Interviewer: What chemical problem does this site pose?

Designer: The target, an M48 family metallopeptidase from Betaproteobacteria, offers a mostly helical surface where nonpolar side chains lie among polar and charged ones. A binder has to cover the former while leaving the latter water or a partner. The structures and binding effects here are predictions, so experiments might disagree.

Interviewer: The target sequence is: MTFFRLGAVASAASATVLLASCSGMSSFDPNSLAQSGQLASQALMLNDSDVRTLSDKSCAQMDKENQIAPANSPYTQRLNKIATQLGNNINGVPVNYKVYMTKDVNAWAMANGCVRVYSGLMDLMNDDEVRGVVGHEMGHVALGHTKRAMQVAFATSAARSVASSGSGMIASISGSQLGDLTEKFVNAQFSQSQESAADDYSFDTQKNKGYSPAGLVTAFQKLASIDGGKSSLLASHPSSPARAKHIQERLASGK

The starting minibinder, 88 residues long, is: NEQVRSVLEAIRDFLEDNPDFFDDQELYVEMIDVLIALVDGDEDDRERNRREFRRLRRRYRRQRGDEPEAARELIDLAIDIFEAFENQ

Here is the predicted structure of the unmutated complex.
């Protein structure tokens, strides 16, 4: 399970996952099949505005469930400097940076420009390394990876529950459904092709803005070395030897 | 029939538009095409299409664990929709 779910939920609710109600084997109610299909189709066709609205709801839920570092916190001051270096915009969408005060090692970004960095990550990493990780997370947004993951998560939720779906019904999503979707959005796993593209995005963004991308490489090395080589960030973004080698080669060549 | 075909076509279009989202996009497009053919109900091809679907599903099940969770959920959704349709 990804670090975020464990960080927010591990203190109390992990036992409910053990019910393993065969929910991965969730079958349709045959009496709602036509509605389930229509709702899934509509969810796969959500546009950028719909995805941003859903991201607004999910990010607001996360902000409520976490302690946000104050404006004068050293963590906030470090992240503000990194924000100046990475910019306040992803493809025309304004970015909103905050630090969550938690020991967990994680960071994520959503399609509405909501970027969250955990103080546990900032304790582990220097600012160049944090910049590399945040750039990678912003890459998933910029390349449309998070939008597509949200479309699929919403489609499967809508089809299997028949409740609170369709484009006009995002505003009426139940708190329970929003909680389940938020977990999927924050804990999203991407393909190795998408991970490699996000690595390149972070590298290119830093290089093109005049900052060293070396922290991306050392950040991955640090993640691989902690407590048996596992972290929630690495669990959501598994590395491969090919990805690590590719970025190391780019760094050595300067290209 | 129309509604099931329509959702399978929406999933097919998503697969085609997002090849980087899936490790084996070609397999999954082929699976959806066979499912649509089965929904269309052409009796001349029905046994061939069923044999082909079983072959593709075995291949998917062998590699399913390598896919990201969202990709697995979408392919599983397509299969579940078809099986619910067939059991009506």
């Amino acid at each position: 399970m990804t670090f975020f779910r464990l960080g927010a939920v591990a203190s109390a609710a992990s036992a409910t996952v053990l019910l393993a109600s065969c929910s991965g084997m969730s079958s349709f109610d045959p009496n709602s099949l036509a509605q389930s299909g229509q709702l899934a189709s509509q969810a796969l066709m959500l546009n950028d505005s719909d995805v941003r609205t859903l991201s607004d709801k999910s990010c607001a839920q996360m902000d409520k469930e976490n302690q946000i570092a104050p404006a004068n916190s050293p963590y906030t001051q470090r992240l503000n400097k990194i924000a100046t270096q990475l910019g306040n915009n992803i493809n025309g969408v304004p970015v909103n940076y905050k630090v969550y005060m938690t020991k967990d090692v994680n960071a994520w970004a959503m399609a509405n420009g909501c970027v969250r960095v955990y103080s546990g990550l900032m304790d582990l990493m220097n600012d160049d390394e944090v910049r590399g990780v945040v750039g990678h997370e912003m890459g998933h947004v910029a390349l449309g990876h998070t939008k597509r993951a949200m479309q699929v998560a919403f489609a499967t939720s809508a089809a299997r529950s028949v409740a609170s779906s369709g484009s006009g019904m995002i505003a009426s999503i139940s708190g329970s459904q929003l909680g389940d979707l938020t977990e999927k959005f924050v804990n999203a796993q991407f393909s190795q092709s998408q991970e490699s593209a996000a690595d390149d995005y972070s590298f290119d963004t830093q290089k093109n803005k005049g900052y060293s991308p070396a922290g991306l490489v050392t950040a991955f090395q640090k993640l691989a070395s902690i407590d048996g080589g596992k972290s929630s960030l690495l669990a959501s973004h598994p590395s491969s030897p090919a990805r690590a080698k590719h970025i190391q080669e780019r760094l050595a060549s300067g290209k | 029939n129309e509604q099931v075909r329509s959702v399978l076509e929406a999933i097919r279009d998503f697969l085609e538009d997002n090849p980087d989202f899936f490790d084996d996009q070609e397999l999954y497009v082929e699976m959806i095409d066979v499912l649509i053919a089965l929904v269309d109900g052409d009796e001349d091809d029905r046994e061939r299409n069923r044999r082909e679907f079983r072959r593709l599903r075995r291949r998917y099940r062998r590699q399913r664990g390598d896919e990201p969770e969202a990709a697995r959920e979408l392919i599983d959704l397509a299969i579940d929709i078809f099986e619910a349709f067939e059991n009506q």

How does L8F/A10V fare?

Designer: In the binder's first helix, Ala10 rests on target Ser41, while Leu8 has no steady partner. The predicted effect is positive, making this the baseline. Val10 also reaches target Leu44, plausibly burying more nonpolar surface. Phe8 makes no lasting contact, but the credit cannot be divided.

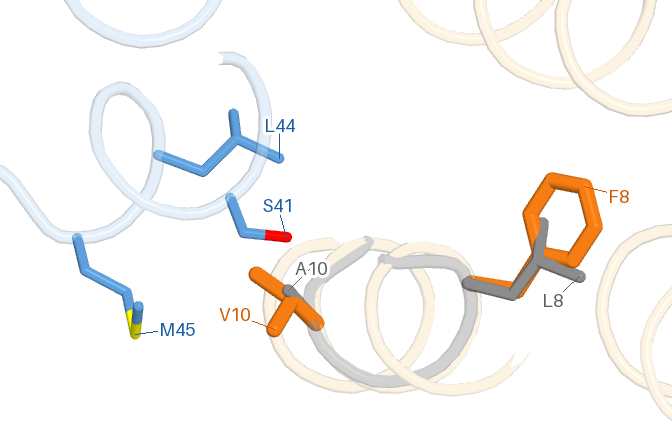
A10V and L8F are shown with target Ser41, Leu44 and Met45, with old side chains gray, new ones orange and target residues blue. The close-ups each come from a single predicted structure, whose polar contacts are dashed; some don't hold up in repeat predictions, and the text doesn't count them.

Interviewer: What about A70L?

Designer: Ala70, in the binder's fourth helix, touches target Val152. Leucine is superior by the score and is kept. It adds target Ala149, Ala153 and Ala188, probably filling space that these small residues leave open.

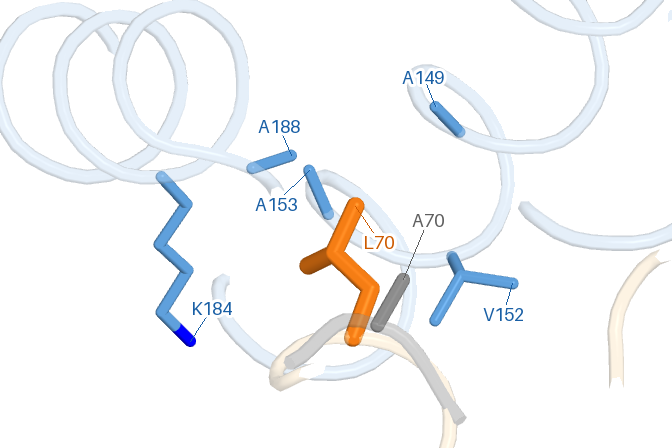
A70L is shown with target Ala149, Val152, Ala153 and Ala188.

Interviewer: And F21H?

Designer: The binder's loop residue Phe21 lies against target Arg148, Ala149 and Val152. The predicted effect is negative, so phenylalanine stays. The pose shifts, and histidine keeps Arg148 and hydrogen-bonds to target Gln194 but loses both nonpolar partners, apparently a poor trade.

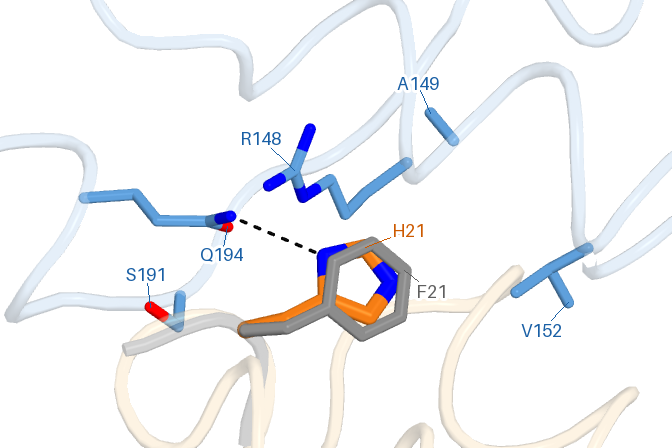
F21H appears beside target Arg148, Ala149, Val152 and Gln194.

Interviewer: What does F21Y/L70K do?

Designer: Binder Phe21 and Leu70 share target Ala149 and Val152. The pair is far inferior by the score and is dropped. In a shifted pose, Tyr21 retains its partners and adds target Gln194, whereas Lys70 meets only target Lys184. Lost nonpolar packing and neighboring positive charges are likely costs.

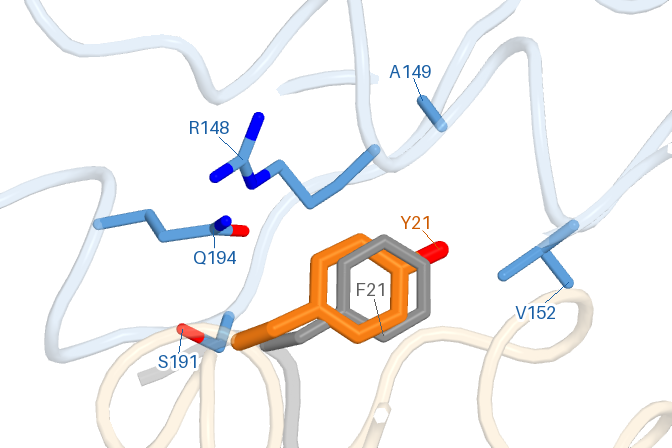
F21Y appears beside target Arg148, Ala149, Val152 and Gln194.

Interviewer: How about E67Q/E73Y?

Designer: The binder's loop residue Glu67 grazes target Gln189. Its fourth-helix Glu73 hydrogen-bonds to target Thr156 and forms a salt bridge with target Lys184. The predicted effect is negative, and the baseline stands. Gln67 remains peripheral, while Tyr73 touches both partners without either polar bond. The binder shifts, perhaps to accommodate the ring.

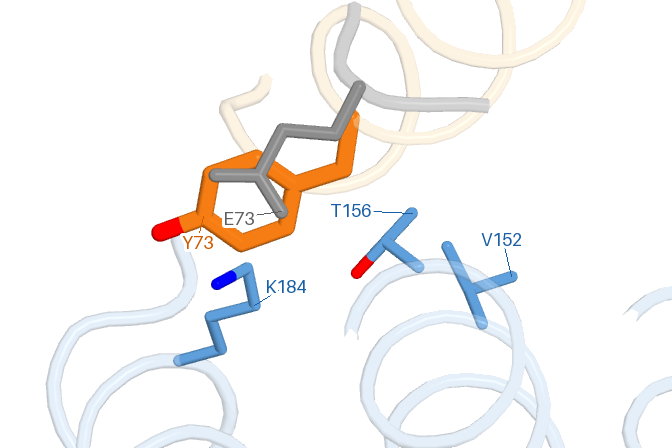
E73Y is drawn with target Val152, Thr156 and Lys184.

Interviewer: And E73D?

Designer: This shortens the same glutamate, which links target Thr156 and Lys184. The prediction is essentially unchanged, so Glu73 stays. Aspartate keeps the salt bridge without the hydrogen bond, suggesting that bond is dispensable.

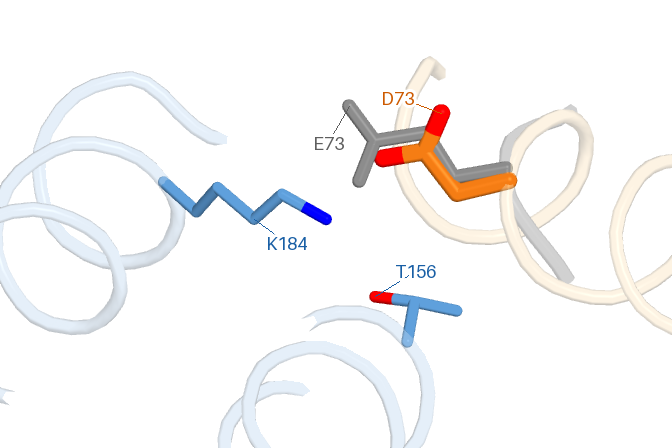
E73D is drawn with target Thr156 and Lys184.

Interviewer: What about E73Q?

Designer: This removes the charge facing target Lys184. The predicted effect is neutral, leaving the baseline alone. Glutamine keeps the hydrogen bond to target Thr156 without the salt bridge, so either interaction may suffice.

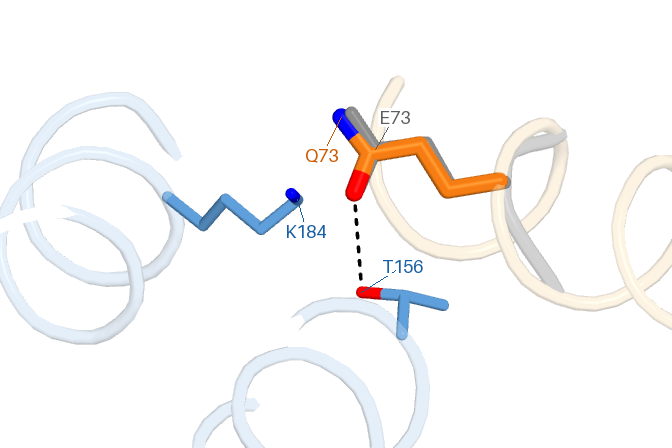
E73Q is drawn with target Thr156 and Lys184.

Interviewer: How does V10L fare?

Designer: In the baseline, binder Val10 touches target Ser41, Leu44 and Met45. Leucine is inferior by the score and is discarded. The pose moves and the Leu44 contact disappears, suggesting that the longer side chain fits less well.

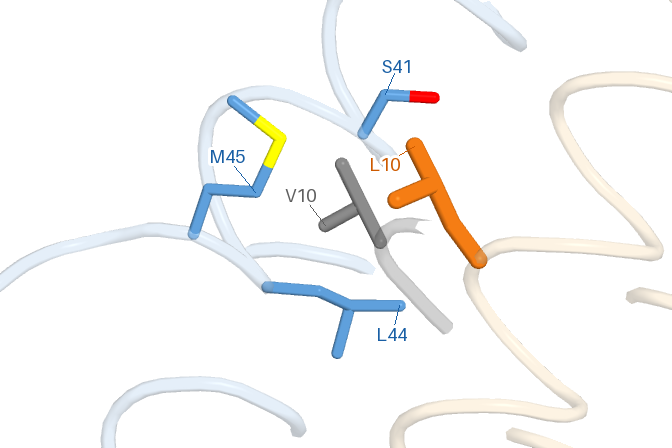
V10L is shown with target Ser41, Leu44 and Met45.

Interviewer: And the round with F21Y/E67W?

Designer: Binder Phe21 covers target Arg148, Ala149 and Val152, while binder Glu67 brushes target Gln189. The predicted effect is negative, so neither mutation stays. Tyr21 exchanges Arg148 for target Gln194, and Trp67 gains no firm contact. A more polar ring may suit position 21 poorly, though tyrosine is never tested alone.

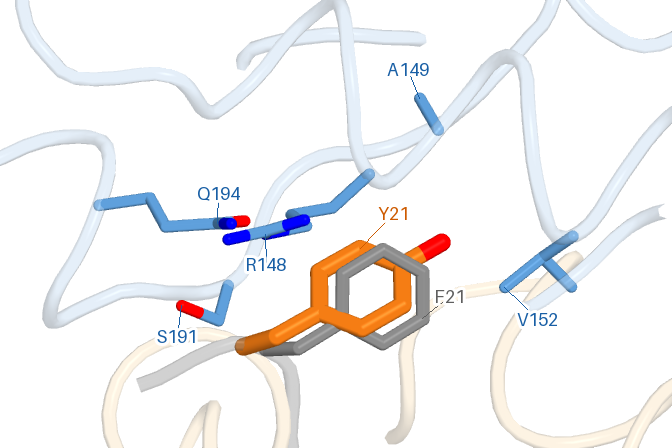
F21Y is shown with target Arg148, Ala149, Val152 and Gln194.

Interviewer: What comes of Q3E/R57K?

Designer: The binder's first-helix Gln3 skims target Ala34, and its third-helix Arg57 has no steady partner. By the score it is about a tie, and the baseline holds. Glu3 only grazes target Ala34 and Gln38, and Lys57 stays unengaged, probably explaining the indifference.

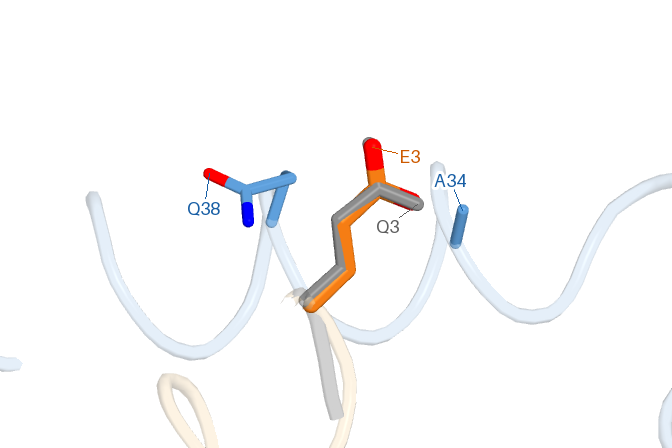
Q3E appears with target Ala34 and Gln38.

Interviewer: What about L70A/D80K?

Designer: Binder Leu70 fills the patch around target Val152. Along the same helix, Asp80 touches target Phe3 and forms a salt bridge with target Arg160. The predicted effect is strongly negative, and both are rejected. The pose shifts, Ala70 scarcely reaches its patch, and Lys80 meets target Cys22 with the bridge gone. Either loss could matter.

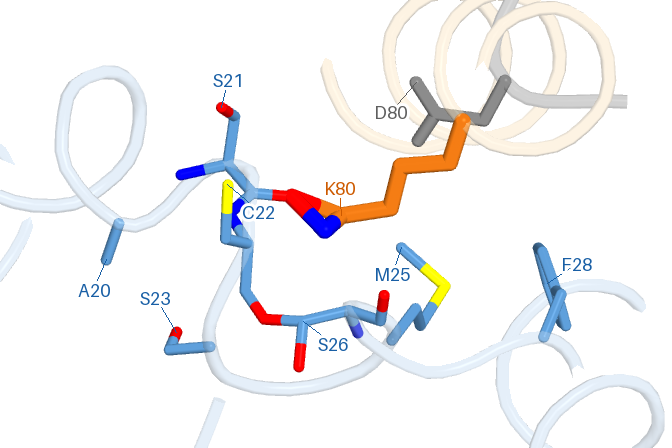
D80K is drawn with target Cys22, Met25 and Phe28.

Interviewer: And F14W/D23E?

Designer: The binder's first-helix Phe14 contacts target Leu44, Arg148, Gln151 and Val152, while its loop residue Asp23 hardly reaches target Ser191 and Gln192. Superior by the score, this becomes the baseline. Trp14 keeps most of that packing and hydrogen-bonds to Gln151. Glu23 settles against both its neighbors and hydrogen-bonds to the Gln192 backbone. The indole NH and glutamate's extra reach may both help.

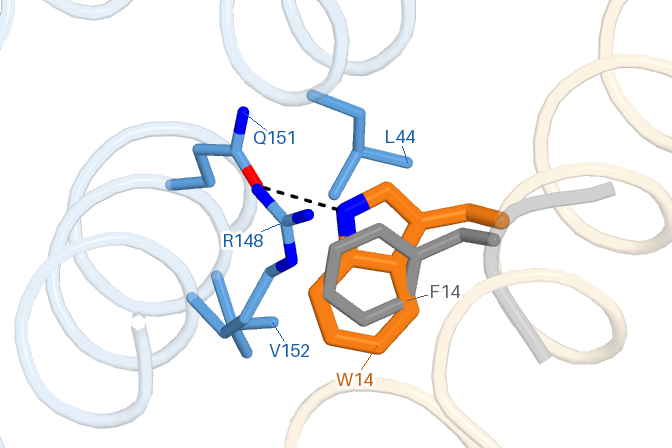
F14W appears among target Leu44, Arg148, Gln151 and Val152.

Interviewer: How does F22L/L70D fare?

Designer: The binder's loop residue Phe22 brushes target Ser191, and its Leu70 now covers target Ala149, Val152 and Ala153. The result is far inferior by the score and is set aside. Leu22 has no steady contact, Asp70 makes only glancing ones, and binder Phe21 loses target Arg148 and Ala149. A carboxylate is probably costly to bury here.

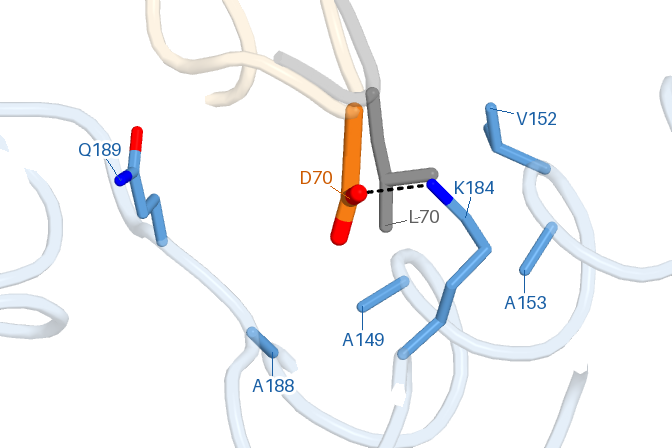
L70D is shown with target Ala149, Val152, Ala153 and Lys184.

Interviewer: What about W14Y/A84Y?

Designer: Binder Trp14 bonds to target Gln151, and the binder's fourth-helix Ala84 sits against target Phe28 and Leu33. The predicted effect is strongly negative, so the baseline remains. Tyr14 keeps the packing and that bond, adding another to the backbone of target Arg148. Tyr84 trades Phe28 for target Pro30. Crowding there is possible, but the contacts don't explain so large a drop.

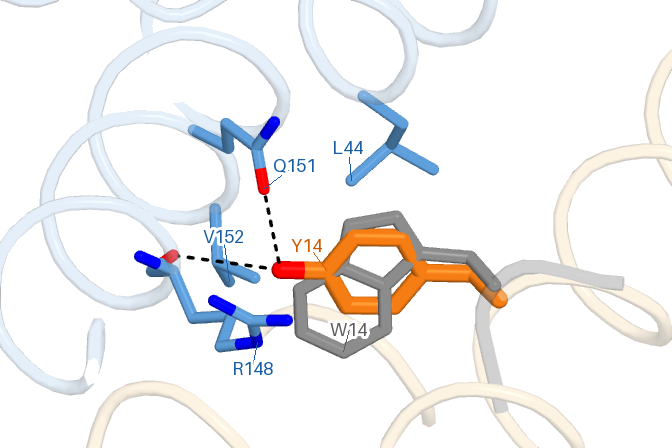
W14Y appears among target Leu44, Arg148, Gln151 and Val152.

Interviewer: Which design is best overall?

Designer: The one carrying L8F/A10V/F14W/D23E/A70L, which is far superior to the start by the score and has a confidently predicted interface.

Its sequence is: NEQVRSVFEVIRDWLEDNPDFFEDQELYVEMIDVLIALVDGDEDDRERNRREFRRLRRRYRRQRGDEPELARELIDLAIDIFEAFENQ

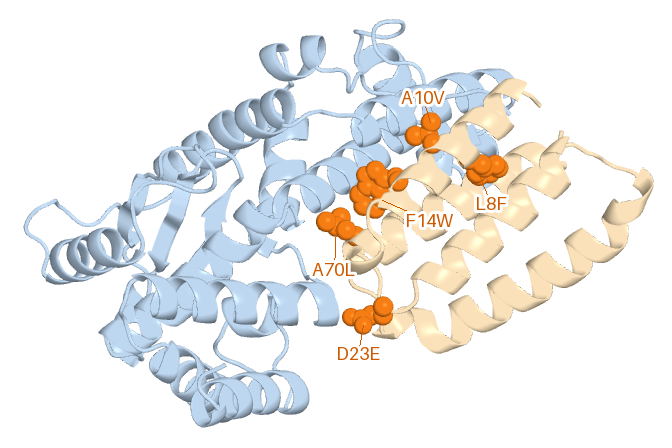
The whole complex shows the target in pale blue and the binder in pale orange, with side chains changed from the start as orange spheres.

Interviewer: What does this target want from a binder?

Designer: The predictions favor a nonpolar center. Binder Leu70, the only gain isolated by a single mutation, joins Trp14, Phe21 and Leu74 around target Val152. Binder Leu77, Ile81 and Ala84 cover target Phe28, and a compact Val10 suits target Leu44.

Around that center, they favor polar partners: binder Glu23 at the backbone of target Gln192, binder Asp80 opposite target Arg160, and glutamate, aspartate or glutamine at binder position 73. They argue against alanine at 70, histidine at 21 and leucine at 10. On the weaker evidence of paired mutations, they also disfavor charge at 70, lysine at 80, and tyrosine at 14, 21, 73 or 84.